A protein surface that mixes exposed hydrophobic side chains with charged and polar groups poses a double problem: a binder has to cover the greasy parts while replacing the hydrogen bonds that the polar parts make with water. The largely helical site studied here, on ribonuclease VapC20 from Moorella, was such a surface. All structures and outcomes below were computed, and none was checked by experiment.

Target sequence: MKPFFVDTSGWCAVYDRSDDNHGKAFSFWQKIASAAGTLYTSDYVMDETLTLLRVRTGHTSAVEFGRLILASKVVKIVPVSASRWEKAWELFIKFGDKDFSFTDCTSFIIMQELHLREVLGFDHHFRQMGFILLPD

Starting nanobody: QVQLVETGGGLVQAGGSLRLSCATSGFTVSTKGMGWYRQAPGKERELVASILISGDTNYADSVKGRFTISRDNAKNTISLEMNSLKPDDTAVYYCNILALFSREAKNWGQGTQVTVSS

Co-folded model of the target and the binder:
Amino acid sequence: MKPFFVDTSGWCAVYDRSDDNHGKAFSFWQKIASAAGTLYTSDYVMDETLTLLRVRTGHTSAVEFGRLILASKVVKIVPVSASRWEKAWELFIKFGDKDFSFTDCTSFIIMQELHLREVLGFDHHFRQMGFILLPD
Amino acid sequence: QVQLVETGGGLVQAGGSLRLSCATSGFTVSTKGMGWYRQAPGKERELVASILISGDTNYADSVKGRFTISRDNAKNTISLEMNSLKPDDTAVYYCNILALFSREAKNWGQGTQVTVSS
């Protein structure tokens, strides 16, 4: 399968059974579970995801999620380096007319650098930057 | 050392029921997310049901409503209740500690064969 990025909305939908998008996300995840390839996310996305899961599902569940990700050899957690941070800041300034979070901007920079076109998630901001949301 | 022993498989007519059991040792079953997987001939091993440490359960679309995963902490076991069985459920069934992807799970047992005849 082609590599893709996983956004906070994607992780939460897959892992948190109560998420409004859980059904779509979990079904998609099952379809790709045996596929070869690399999935990318970022340390900023992981920070945001762990924080949200702790609030929504509790400490034990958030730790369980984190351990699954850290044990995986398929998921690569890309650091937001100083260079990536500065580029994300430029995007954040440039798109004052969009509701992009700074984390969104860091994800856009990482996806551009890695030539990723597809993202698992439900945040329409990715479409506004010309990325393709999975599933669909 | 982690060990997983699956039992309860067999031959059953379509529409019938089976209950699979997974005896675990080398870890406390309440401290890990657990899953039931199956592998049909010529296919990849797939997750069919999972139970998280929280007790939350998830099911593959193909088995939802027909299969129920459960955990017995006192016996250190997990079980899979399978109802309304179909020929497409024919596979070797395995339990394991959950991994993010099924291909990353370790410590596979021998599994238990389930055969559903029409």

Numbering ran sequentially along each chain rather than by an antibody scheme. At the start, the binder's CDR3 lay against target W29, A33, I69 and S72 through V74, while CDR2 reached target Y15, R17, F26 and E64. Each candidate was made from the running best and compared with it.

The L100P variant was a drop, predicted to bind far worse. Binder L100 had packed against target W29, I69 and S72, with a backbone hydrogen bond to W29. Proline gave no reliable pose, possibly because it shortened the hydrophobic reach and constrained that backbone.

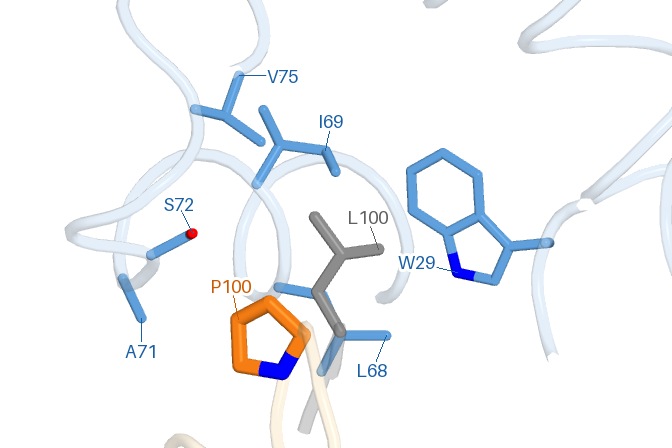
L100P near target W29, I69 and S72, with the old side chain gray, the new one orange and target residues blue. These views use one predicted model apiece and draw its polar contacts as dashes; the description keeps to bonds found in a majority of the models.

With E104G, the story was much weaker predicted binding. The glutamate had hydrogen-bonded to target S72 and the K73 backbone while resting against S72 and V74. Glycine had no side chain to do this, and the binder could not be placed with confidence.

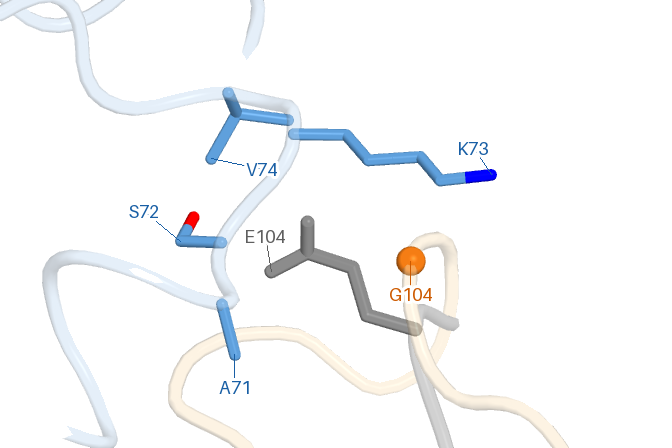
E104G beside target S72, K73 and V74.

In the I53Y variant, the modelled interaction was greatly weakened. Like isoleucine, tyrosine packed against target T60 and E64 and made a backbone hydrogen bond to E64, so the contacts did not explain the loss.

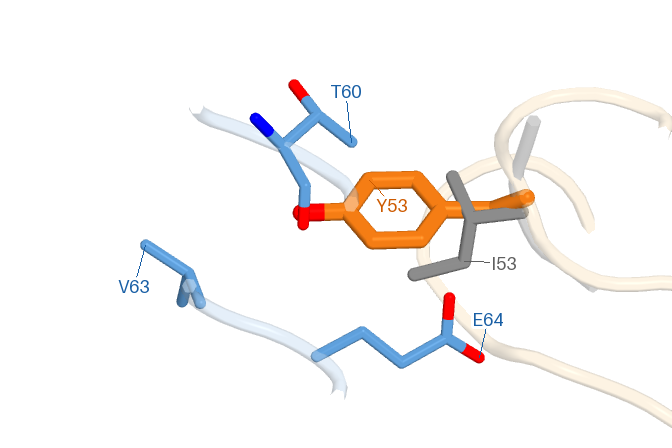
I53Y beside target T60, V63 and E64.

T57I brought no real gain or loss in predicted binding and was not kept. The backbone hydrogen bond to target R17 survived, while the side-chain bond went with the hydroxyl, suggesting that the latter contributed little.

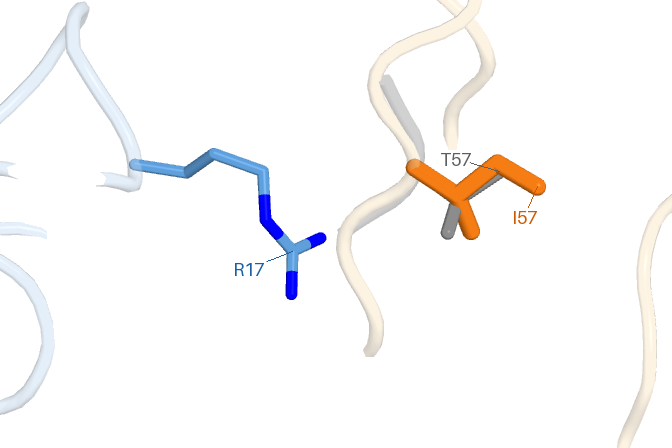
T57I beside target R17.

For L100I, the verdict was far poorer predicted binding. Isoleucine kept leucine's contacts and added target L68, but binder T57 lost its backbone hydrogen bond to target R17. Branching closer to the backbone may have shifted how the binder sat.

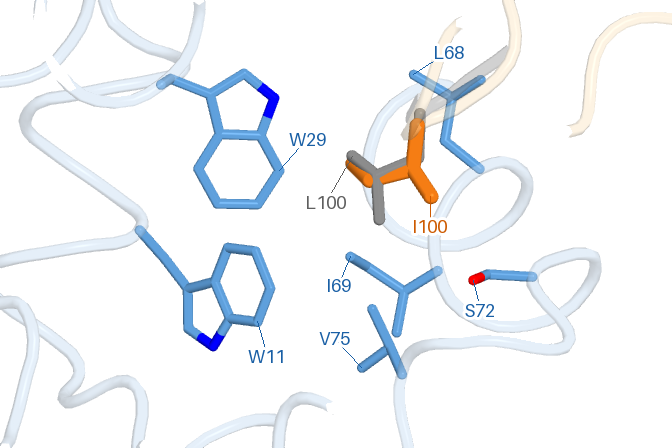
L100I among target W29, L68, I69 and S72.

In the E104W variant, the computed interaction was sharply weakened, and no dependable pose emerged. Like glycine, tryptophan lacked the carboxylate that had engaged target S72 and the K73 backbone, which pointed to a need for that polar chemistry.

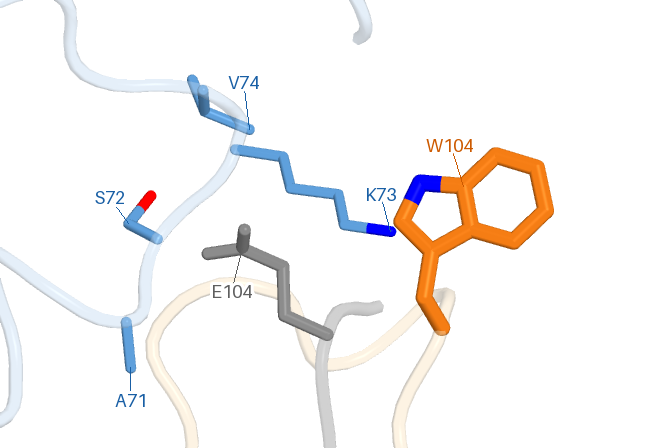
E104W laid onto the earlier design's pose, near target S72, K73 and V74.

R103I was a keeper, predicted to bind better, and became the running best. Arginine had hydrogen-bonded to the backbone of target A33 and A35, a stretch that isoleucine only grazed. However, binder S102 gained hydrogen bonds to the target A33 backbone, and binder E104 gained one to the target V74 backbone. The benefit plausibly came from these neighbours settling against the target.

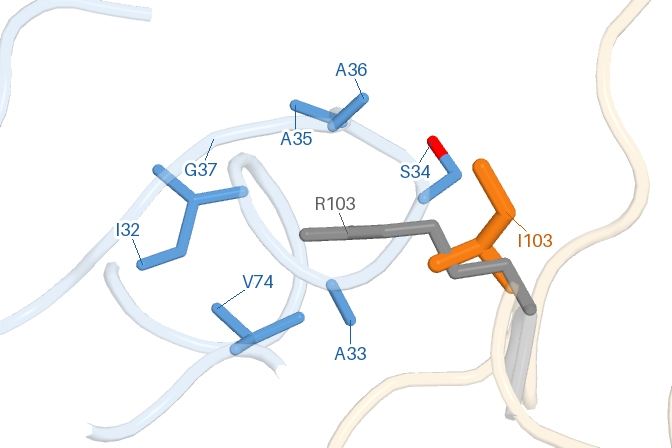
R103I beside target A33, S34, A35 and V74.

With A99G/L100I/F101L/S102P, predicted binding came out far worse. Binder G99 still only brushed target L68, I100 spread to target Y15, F65 and L68 but left S72, and L101 traded target A33 for I32. Binder P102 lost serine's bonds to target A33, and binder T57 lost its side-chain bond to target R17, although binder I103 now leaned on target A33. L100I, already damaging alone, was a suspect, but its share could not be separated.

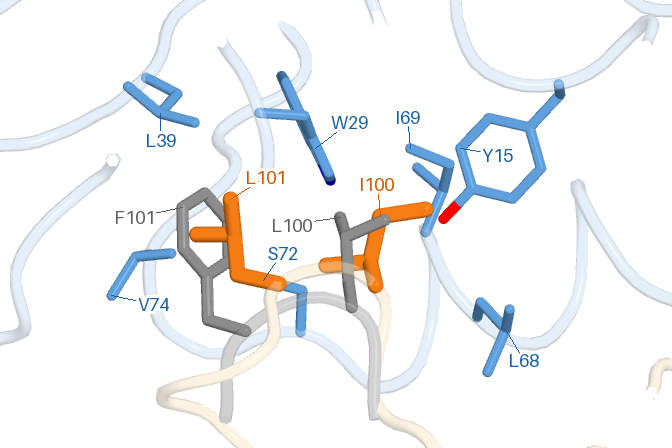
L100I and F101L among target Y15, W29, L39, I69 and V74.

In the S54T variant, the predicted interaction was essentially preserved, and the running best stood. Serine had skimmed target S61 and E64, whereas threonine packed against T60 and S61. Binder T57 lost its side-chain bond to target R17, which again seemed dispensable.

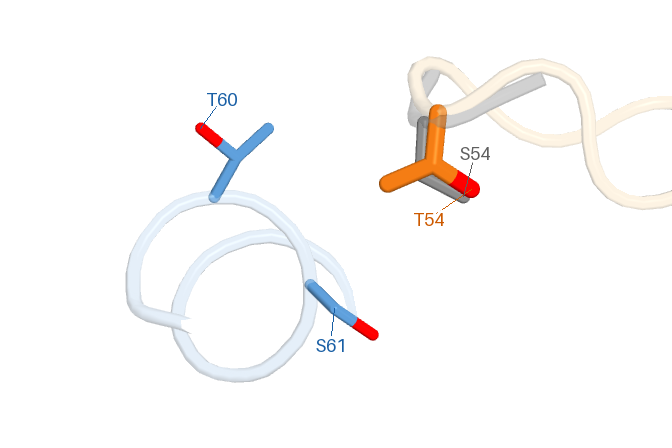
S54T beside target T60 and S61.

L52V was dropped, with weaker binding expected. Leucine had spanned target Y15 and E64, but the shorter valine reached only E64. Binder D56 gained a salt bridge to target R17 as binder T57 lost its side-chain bond there, apparently too little to repay the lost packing against the aromatic ring.

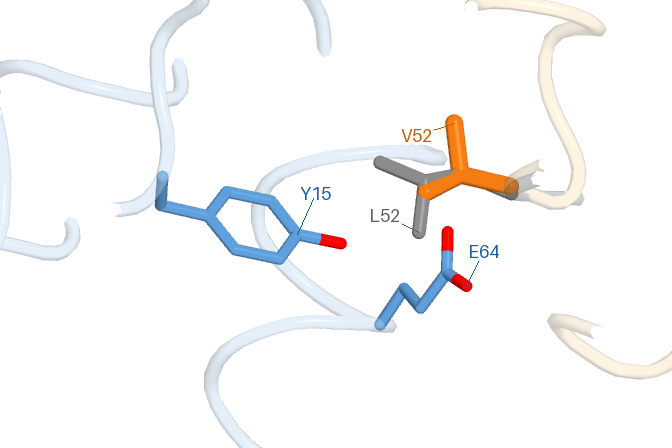
L52V beside target Y15 and E64.

For S102P alone, the result was better predicted binding, and it was carried forward. Proline gave up serine's hydrogen bonds to target A33 and packed against that residue instead. Its ring may have both stiffened the loop and suited the small nonpolar alanine, a benefit the earlier combined candidate had not revealed.

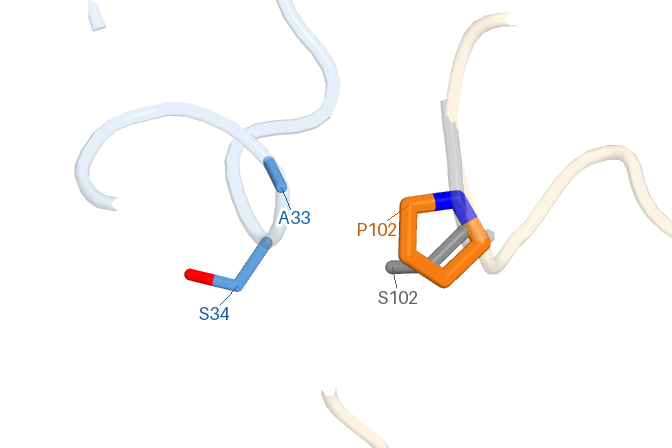
S102P beside target A33 and S34.

In the G33N/L52Y/L100R/P102E variant, the modelled interaction was severely weakened, with no trustworthy pose. Binder G33 had bonded through its backbone to target E64, L52 had covered target Y15 and E64, and P102 had met target A33. Putting a charge in place of L100, among target W11, W29 and I69, looked costly, though no substitution was isolated.

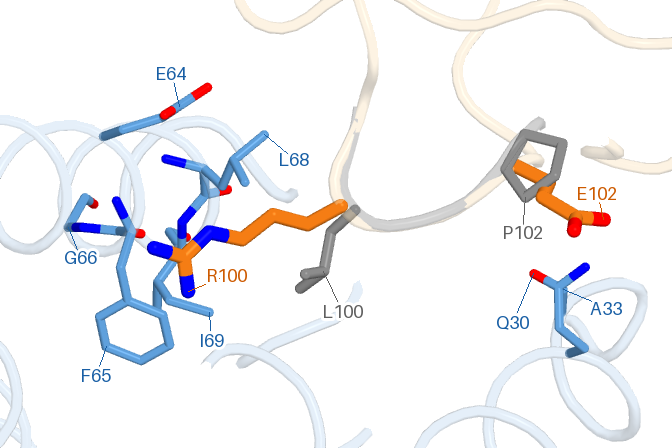
L100R and P102E laid onto the earlier design's pose, near target A33, F65, L68 and I69.

S54L/L98F/A99K/I103F was a keeper, computed to bind better, and became the running best. Binder L54 packed against target T60, F98 against target L68, and F103 against target S34, A35 and V74, all from positions with little or no previous contact. K99 only skirted target L68 and A71. Binder L100 exchanged target S72 for L68, binder I53 left target T60, and binder G33 lost its bond to target E64. Broader nonpolar coverage probably outweighed these losses, but the credit belonged to the set.

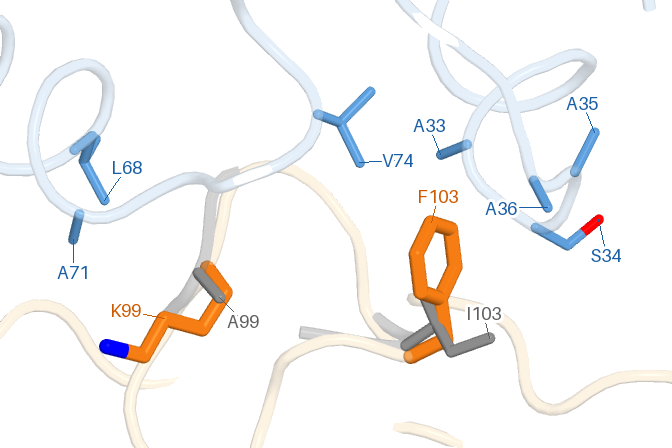
I103F and A99K near target S34, A35, L68, A71 and V74.

With P102A, predicted binding turned out worse. Alanine made only glancing contact with target A33, and binder framework residue L47 lost packing against target Q30. This supported the idea that the proline ring itself mattered, beyond the removal of serine's hydroxyl.

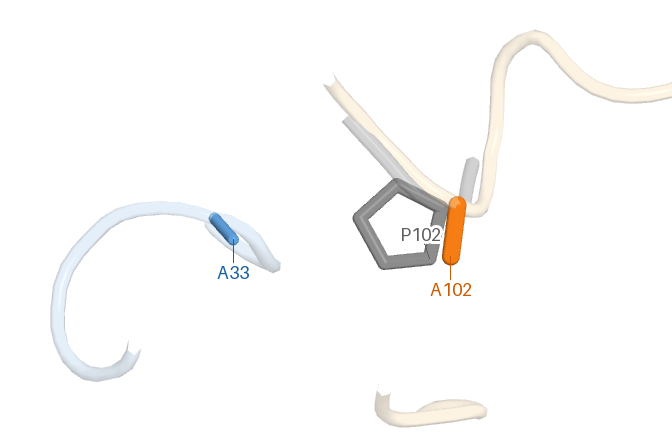
P102A beside target A33.

In the G33D/I53H/L100Q/E104T variant, the computed interaction was much weakened and the pose was uncertain. The candidate put an acid near target E64, replaced the isoleucine packed there, brought a polar amide to target W29, L68 and I69, and removed the carboxylate serving target S72 and K73. Any of these could have contributed.

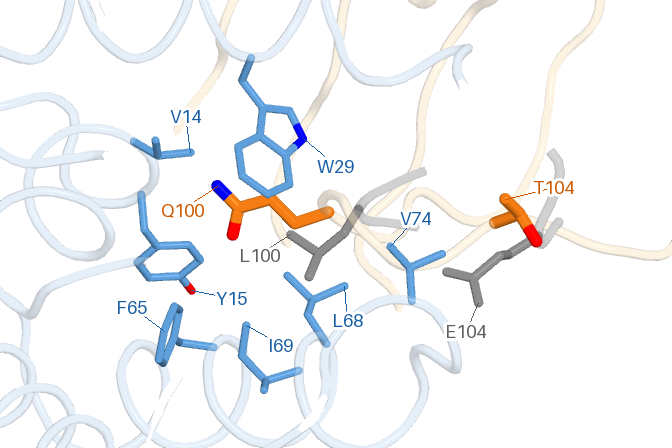
L100Q and E104T laid onto the earlier design's pose, near target W29, L68, I69 and V74.

Y59F/F98N/F101L/E104T was a drop, expected to bind far worse and lacking a credible pose. Binder Y59 had scarcely met target F26, but F98 had covered target L68, and F101 had nestled among target W29, A33, L39 and V74. Losing both rings together with the hydrogen bonds of binder E104 may have stripped too much from CDR3.

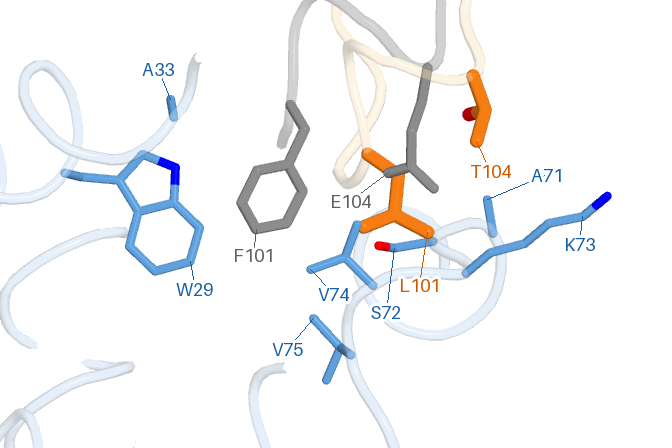
F101L and E104T laid onto the earlier design's pose, near target W29, A33, S72 and V74.

For G33P/L52I/Y59R/L100I, the outcome was far weaker predicted binding, without a settled pose. Binder G33 and Y59 had been marginal contacts, while the leucines had packed around target Y15 and W29. Both leucine positions had already fared badly with beta-branched residues, a plausible but unisolated cause here.

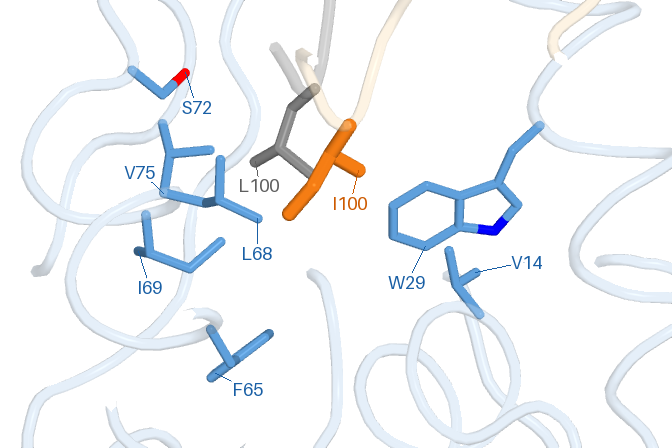
L100I among target W29, F65, L68 and I69.

In the I53P variant, the predicted interaction was heavily weakened, and the binder's placement was unresolved. Isoleucine had packed against target E64 and bonded to it through the backbone. Proline's missing amide hydrogen could have broken that bond, although tyrosine had kept it and still fared badly, so side-chain shape probably mattered too.

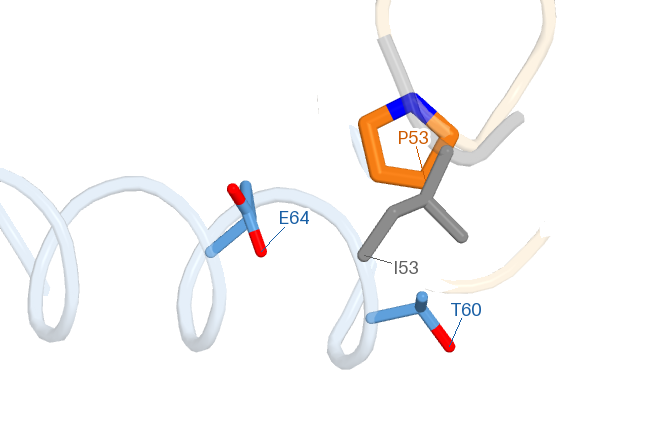
I53P beside target T60 and E64.

The overall best carried S54L/L98F/A99K/S102P/R103F relative to the start. It was predicted to bind far better than the starting nanobody, with a confidently modelled interface.

Final sequence: QVQLVETGGGLVQAGGSLRLSCATSGFTVSTKGMGWYRQAPGKERELVASILILGDTNYADSVKGRFTISRDNAKNTISLEMNSLKPDDTAVYYCNIFKLFPFEAKNWGQGTQVTVSS

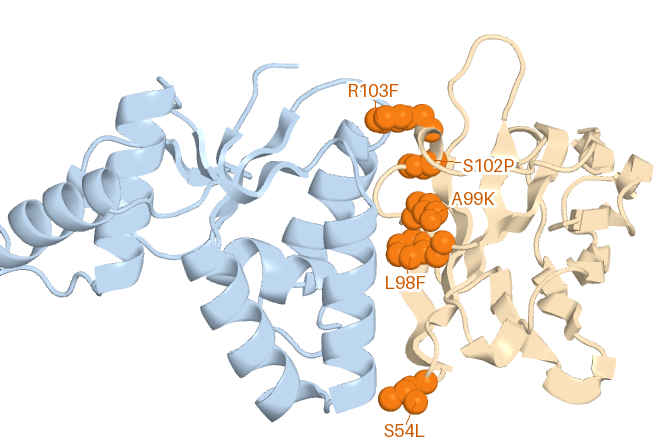
The final complex, with the target pale blue, the binder pale orange and side chains that differ from the start as orange spheres.

The predictions favored a largely hydrophobic CDR3 with a polar anchor: leucine at 100 against target W29, L68 and I69, proline at 102 against target A33, and glutamate at 104 bonding to target S72 and the K73 backbone. Phenylalanines at binder 98, 101 and 103 covered target L68 and the surface around W29, A35 and V74, though their value was tested only in combinations. In CDR2, the predictions favored leucine at 52, long enough to reach target Y15, and isoleucine at 53 with its backbone bonded to target E64. Binder positions 54 and 57 were more forgiving. The substitutions to avoid were proline at 53 or 100, tyrosine at 53, valine at 52, isoleucine at 100, alanine in place of proline at 102, loss of the carboxylate at 104 and, on less direct evidence, polar or charged side chains at 100.